User: The target is a Flavobacteriaceae protein annotated as nicotinic acid mononucleotide adenyltransferase, possibly just one domain of it.

Target sequence: MKNLILIFAMLFTATLMAQNDKPLLEKEGDMVKATYYHDNGEIAQIGFYKDGKVHGKWKAYNLSGKKIAMGQYENGKKIGKWFFWTEDGTLNEVDYNDSRIVNVTKWKNSNPVVINK

Starting antibody Fv: VH: EVQLQESGPSLVKPSQTLSLTCSVTGDSIISNGWSWIRKFPGNKLEYMGYIFIFGRIYYHPSLKSRISITRDTSKNQYYLQLNSVTTEDTATYYCARIRLDYWGQGTSVTVSS VL: DIVLTQSPATLSVTPGDSVSLSCRASQSISNILHWYQQKSHESPRLLIKYATQSLSGIPSRFSGSGSGTDFTLSINSVETEDFGMYFCQQVYSKPFTFGGGTKLEIK

What is the site like?

Expert: It combines strand residues Leu24, Glu26 and Tyr37 with loop residues Asp21, Lys22, His38 to Glu42, Leu63, Ser64 and Lys66. Numbering is sequential along each chain; antibody residues carry VH or VL, and unlabelled ones are the target's. All structures and binding changes here are computed, not measured.

User: Is the VH F54Y + VH I98Y + VL Y92F variant going to bind worse than the start?

Expert: Yes, it is predicted to bind worse. Neither design settles into a reliable pose, so contacts cannot explain the drop. The start remains the baseline.

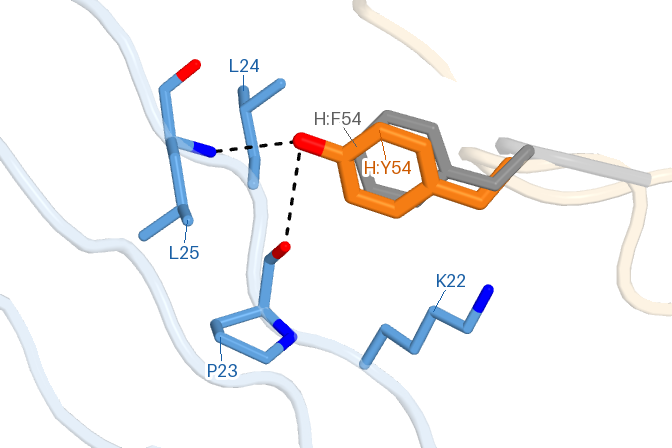
VH F54Y near target Lys22 to Leu25, with the old side chain gray, the new one orange and target residues blue. Each close-up shows one of several predicted models, with close polar atoms joined by dashes; the text goes by what most predictions agree on, which may be fewer bonds.

User: Can you tell me whether VL K94R makes a weaker binder?

Expert: Stronger, in fact, by prediction, and it becomes the baseline. A well-defined pose appears, with VL Arg94 lying against Asp39 in a salt bridge. Lysine is also positive, so the gain probably comes from arginine's reach and its flat guanidinium group, which pairs well with a carboxylate.

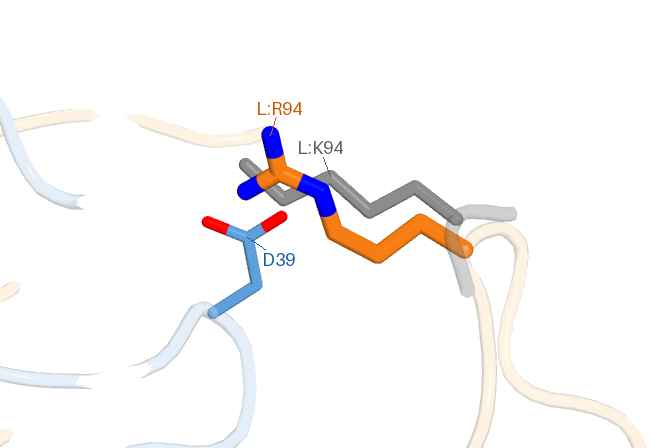
VL K94R beside target Asp39.

User: Is VH F54K + VH I98T + VL R94K an upgrade over the baseline?

Expert: No, it is a large predicted downgrade. In the baseline, VH Phe54 rests on Pro23 and Leu24, VH Ile98 on Asn40 and Gly41, and VL Arg94 pairs with Asp39. The variant has no dependable pose. Undoing the previous gain is a likely cause, though the other substitutions may contribute.

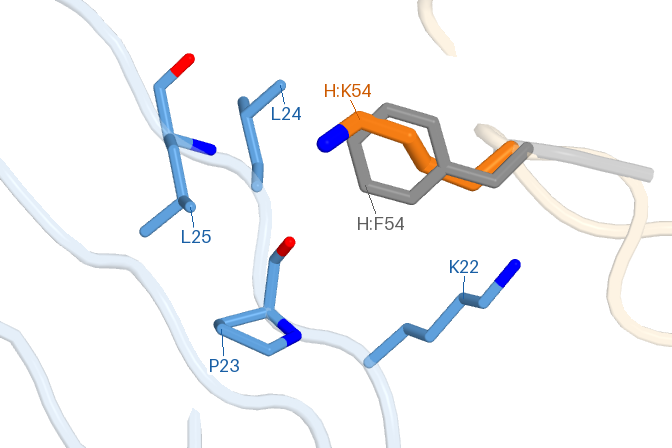
VH F54K, laid onto the earlier design's pose, near target Lys22 to Leu25.

User: Does VH I53W bind less well than the baseline?

Expert: No, about as well in the prediction, and the baseline stays. VH Ile53 touches Tyr37, and tryptophan adds Leu24. VH Phe54 also reaches Tyr37, and VL Phe96 reaches Asp39. There seems to be room for a large ring, but little reward for it.

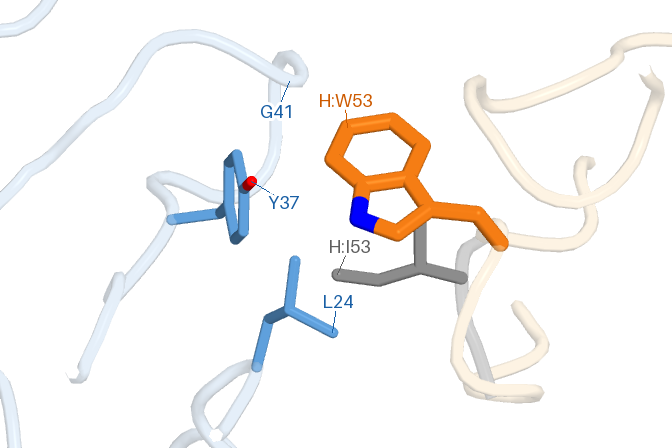
VH I53W with target Leu24, Tyr37 and Gly41.

User: Is it fair to say VH I30T + VH L100M outperforms the baseline?

Expert: Yes, it is predicted to, and both substitutions carry forward. Neither position holds a steady contact with the target before or after, and VH Arg99 loses its salt bridge with Glu42. The contacts don't explain this gain.

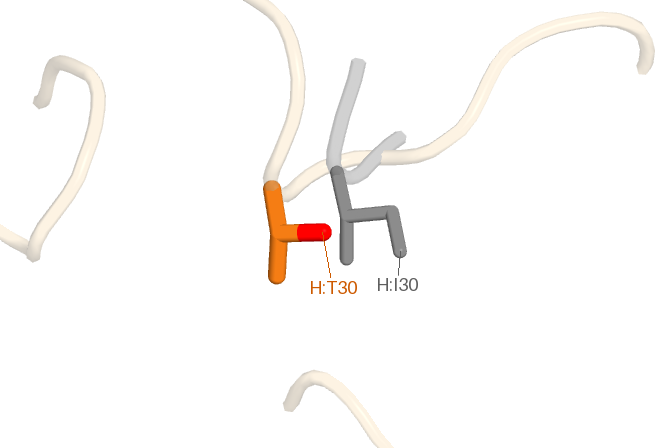
VH I30T, with no target residue close enough to draw.

User: Is VH F52Y going to bind worse?

Expert: Yes, worse by prediction, so it is dropped. VH Phe52 lies against Tyr37 and Gly41, whereas tyrosine keeps only Tyr37. VH Ile98 also loses Asn40, although VH Ile53 picks up Leu24. The added hydroxyl may fit poorly where the ring approaches the glycine.

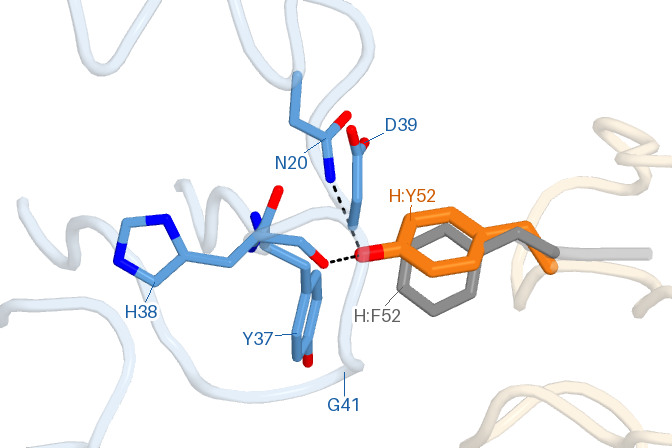
VH F52Y among target Asn20, Tyr37, His38, Asp39 and Gly41.

User: I wonder whether VL Y50R + VL R94N weakens binding.

Expert: Yes, the modelled binder is much weaker. VL Tyr50 covers Glu42, Leu63 and Ser64, hydrogen bonding to Glu42 and the Leu63 backbone. Arginine there forms a salt bridge with Glu42 and bonds to the Ser64 backbone, but loses Leu63. VL Asn94 only grazes Asp39, and VH Tyr50 loses its bond to that residue's backbone. New hydrogen bonds elsewhere apparently cannot offset these losses, and the baseline stands.

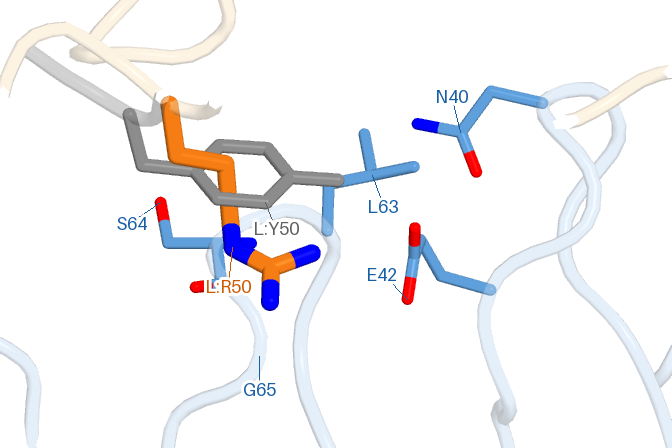
VL Y50R with target Asn40, Glu42, Leu63, Ser64 and Gly65.

User: Is VL Y50N + VL F96R an upgrade?

Expert: No, it is a steep predicted downgrade, with no reliable pose. It removes both the VL Tyr50 ring over Glu42, Leu63 and Ser64 and the VL Phe96 ring against Asn40. Asparagine may be too short, or arginine's charge awkward to bury; this round cannot separate them.

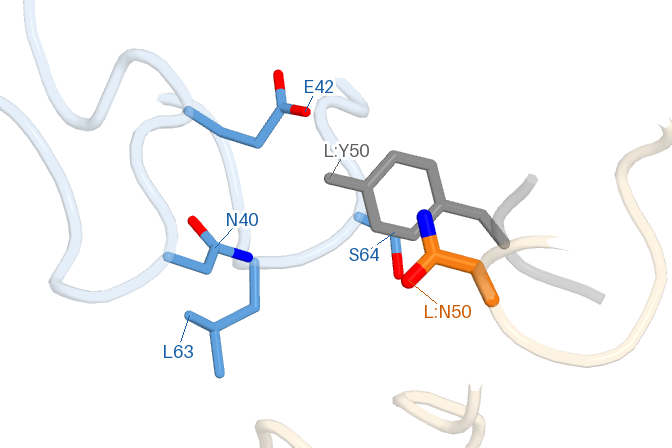
VL Y50N near target Asn40, Glu42, Leu63 and Ser64.

User: Does VH R99P + VL R94T bind less well than the baseline?

Expert: Yes, far less well by prediction, and the pose becomes uncertain. VH Arg99 hydrogen bonds to the Gly41 backbone, which proline cannot do, and threonine cannot replace the salt bridge from VL Arg94 to Asp39. Proline may also distort CDR-H3.

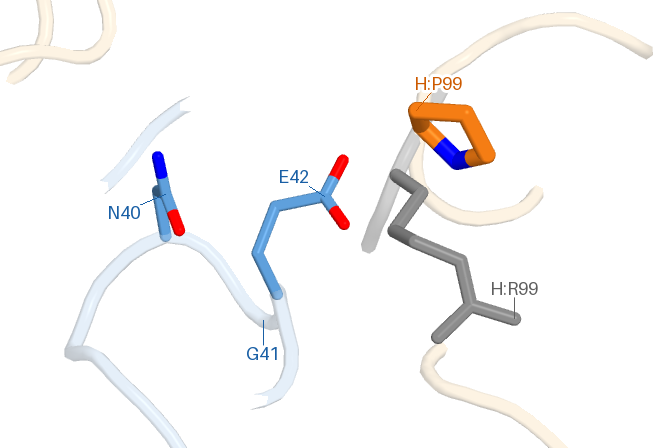
VH R99P near target Asn40, Gly41 and Glu42.

User: Would you say VH I53N + VH F54Q outperforms the baseline?

Expert: Yes, it does in the prediction, and it becomes the baseline. VH Asn53 hydrogen bonds to Tyr37, which isoleucine only leaned on. VH Gln54 keeps phenylalanine's contacts with Lys22, Pro23 and Leu24 and adds a bond to the Lys22 backbone. Amides seem to suit these polar partners, though neither earns the credit alone. The gain comes despite lost contacts, including the salt bridge from VH Arg56 to Asp21.

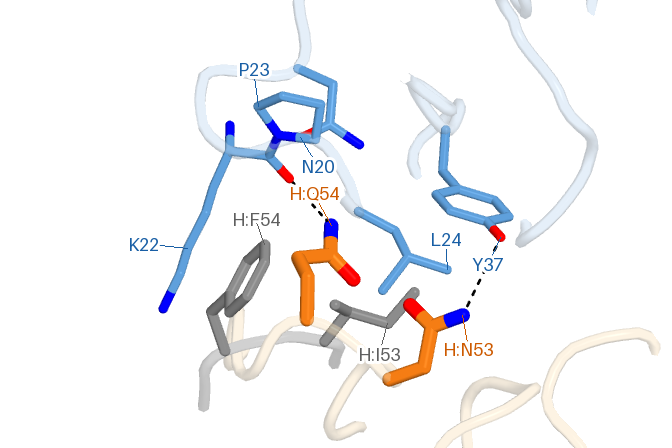
VH I53N + VH F54Q with target Asn20, Lys22, Pro23, Leu24 and Tyr37.

User: Is VH S31R + VH G55E going to bind worse?

Expert: No, about equally by prediction, so the baseline is unchanged. Neither original residue has a lasting contact. VH Arg31 now lies on Leu24 and bonds through its backbone to Tyr37, VH Glu55 forms a salt bridge with Lys22, and VH Arg56 regains Asp21. However, VH Phe52 loses Asp39 and VH Gln54 loses Pro23. The cost of stripping water from the new charges may also offset their pairing.

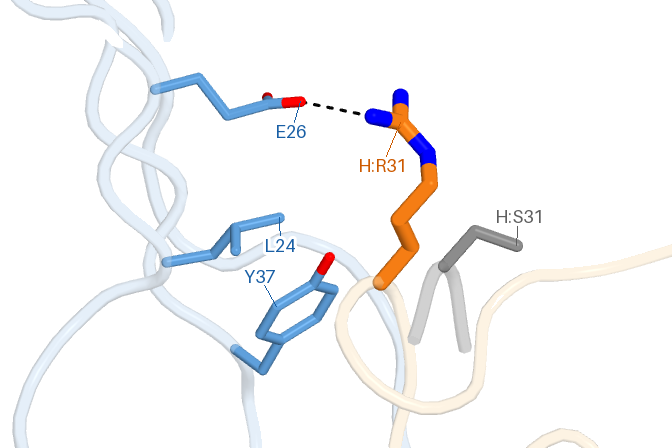
VH S31R with target Leu24, Glu26 and Tyr37.

User: Can you tell me whether VH S31R + VH G55E + VH I98T makes a weaker binder?

Expert: Not weaker; it is predicted to be stronger, and all three carry forward. VH Arg31 rests on Leu24 and forms a salt bridge with Glu26, while VH Glu55 lies against Lys22. VH Thr98 touches Asn40 and Gly41, where the baseline's isoleucine touches only Gly41. VH Asn32 gains a backbone bond to Tyr37, and VH Asn53 bonds to the Lys22 backbone.

Only VH I98T separates this round from the previous one, so it appears to tip the balance in this background. A smaller, polar side chain may sit more comfortably against this loop.

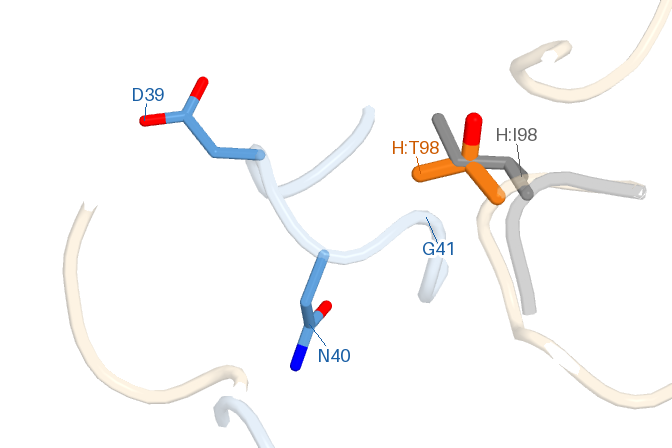
VH I98T beside target Asp39, Asn40 and Gly41.

User: Is VH R56H + VH T98Y an upgrade?

Expert: No, it is a large predicted downgrade, without a trustworthy pose. VH Arg56 forms salt bridges with Asp21 and Asp39 and bonds to the Tyr37 backbone, a network that shorter, mostly neutral histidine is unlikely to sustain. Tyrosine may also crowd Asn40 and Gly41, where VH Thr98 fits.

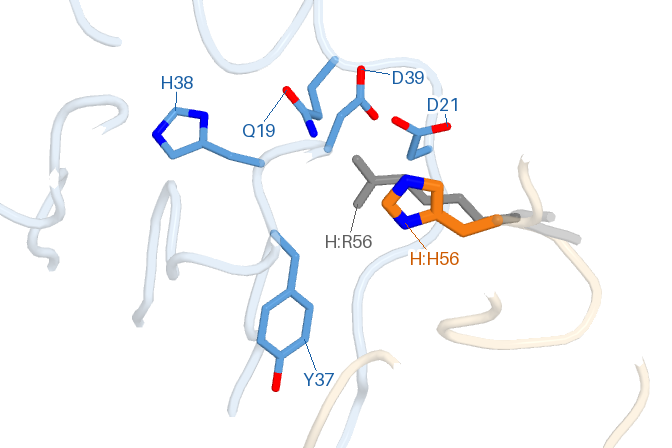
VH R56H, laid onto the earlier design's pose, near target Gln19, Asp21, Tyr37, His38 and Asp39.

User: Does VL Q53T + VL L55M bind less well than the baseline?

Expert: No, about as well in the prediction, and the baseline stays. VL Gln53 only brushes Lys66, and threonine makes no steady contact. VL position 55 has none with either side chain, so little seems at stake.

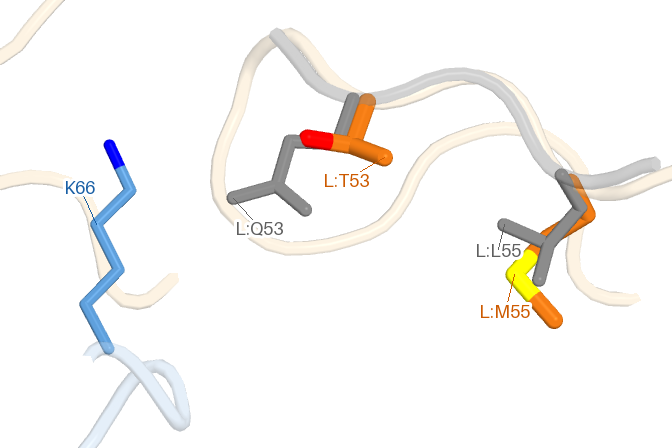
VL Q53T + VL L55M with target Lys66.

User: Is it fair to say VL L55M + VL Y92W outperforms the baseline?

Expert: No, predicted performance is on par, and neither is kept. VL Met55 again stays off the target, and VL Trp92 lies on Leu63 as tyrosine does. Either ring seems adequate to cover that leucine.

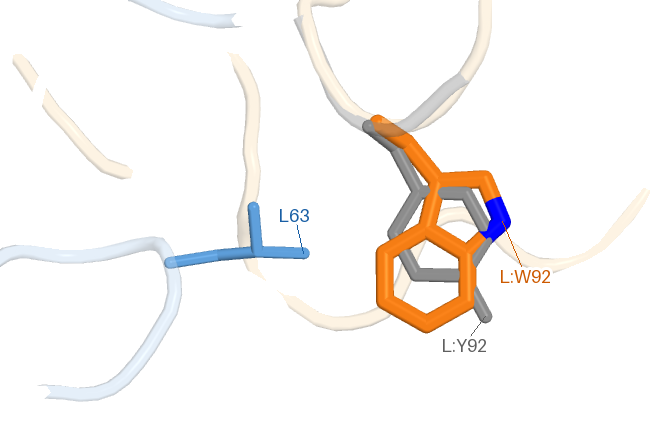
VL Y92W against target Leu63.

User: Is VH R56K + VL I32F going to bind worse?

Expert: Yes, far worse by prediction. VH Lys56 keeps both salt bridges, to Asp21 and Asp39, but only leans on Tyr37 without bonding to its backbone. VL Phe32 touches Leu63 and Ser64 as isoleucine does, while VL Val91 loses Asn40. These are modest changes for such a drop. Arginine's extra hydrogen bonding may matter, or the bulkier ring may displace its neighbours.

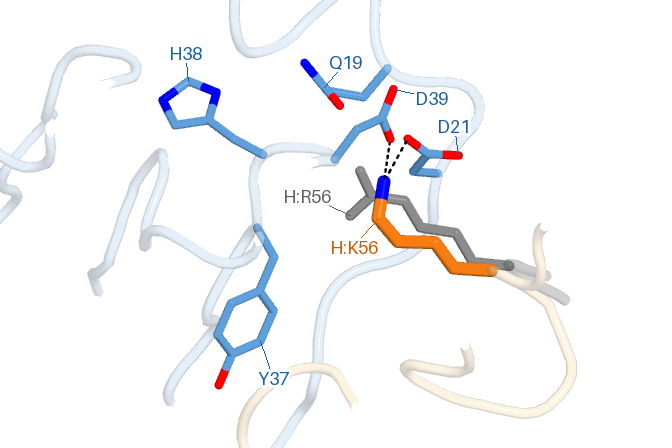
VH R56K with target Gln19, Asp21, Tyr37, His38 and Asp39.

User: I wonder whether VH Y50L + VH F52D weakens binding.

Expert: Yes, it is predicted to be much weaker, and no clear pose remains. Leucine cannot make the hydrogen bond from VH Tyr50 to Asp39. Aspartate removes the VH Phe52 ring from Tyr37 and Gly41 and puts negative charge near an acidic loop, which plausibly repels it.

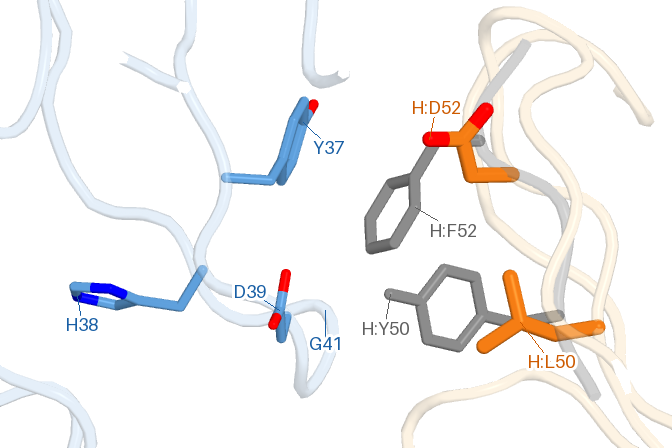
VH Y50L + VH F52D near target Tyr37, His38, Asp39 and Gly41.

User: Which design comes out best, and what does this target want?

Expert: The best carries VH I30T + S31R + I53N + F54Q + G55E + I98T + L100M and VL K94R. It has a confident modelled interface and is predicted to bind far better than the start.

Final sequence: VH: EVQLQESGPSLVKPSQTLSLTCSVTGDSITRNGWSWIRKFPGNKLEYMGYIFNQERIYYHPSLKSRISITRDTSKNQYYLQLNSVTTEDTATYYCARTRMDYWGQGTSVTVSS VL: DIVLTQSPATLSVTPGDSVSLSCRASQSISNILHWYQQKSHESPRLLIKYATQSLSGIPSRFSGSGSGTDFTLSINSVETEDFGMYFCQQVYSRPFTFGGGTKLEIK

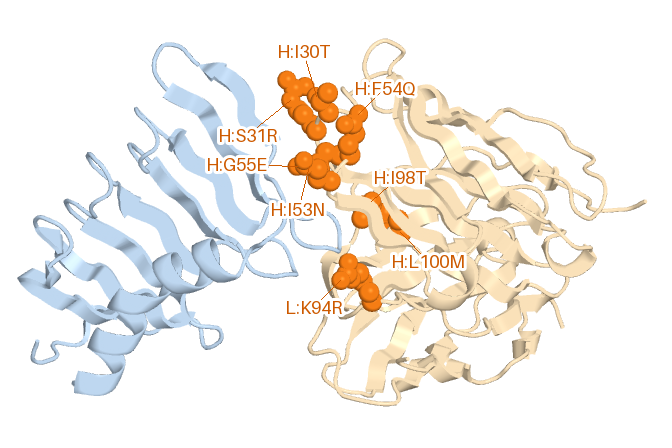
The whole final complex, with the target pale blue, the binder pale orange and side chains that differ from the start as orange spheres.

The predictions favor arginines facing the target's acids: VL Arg94 at Asp39, VH Arg56 between Asp21 and Asp39, VH Arg99 at Glu42 and VH Arg31 at Glu26. The evidence is cleanest for VL Arg94, which beats lysine as a single substitution.

They also favor keeping the rings around the central loop: VH Tyr50 on Asp39, VH Phe52 on Tyr37 and Gly41, and VL Phe96 on Asp39 and Asn40. VL Tyr50 spans Glu42, Leu63 and Ser64, supported at Leu63 by VL Ile32 and an aromatic at VL 92. Small, polar VH Thr98 suits Asn40 and Gly41, and the amide pair at VH 53 and 54 suits the edge near Lys22.

The predictions argue against a hydroxyl on VH Phe52 and, less directly because those substitutions come in groups, against replacing the arginines at VL 94, VH 56 and VH 99, removing the central rings or putting tyrosine at VH 98. Extra bulk at VH 53 or VL 92 brings no expected gain.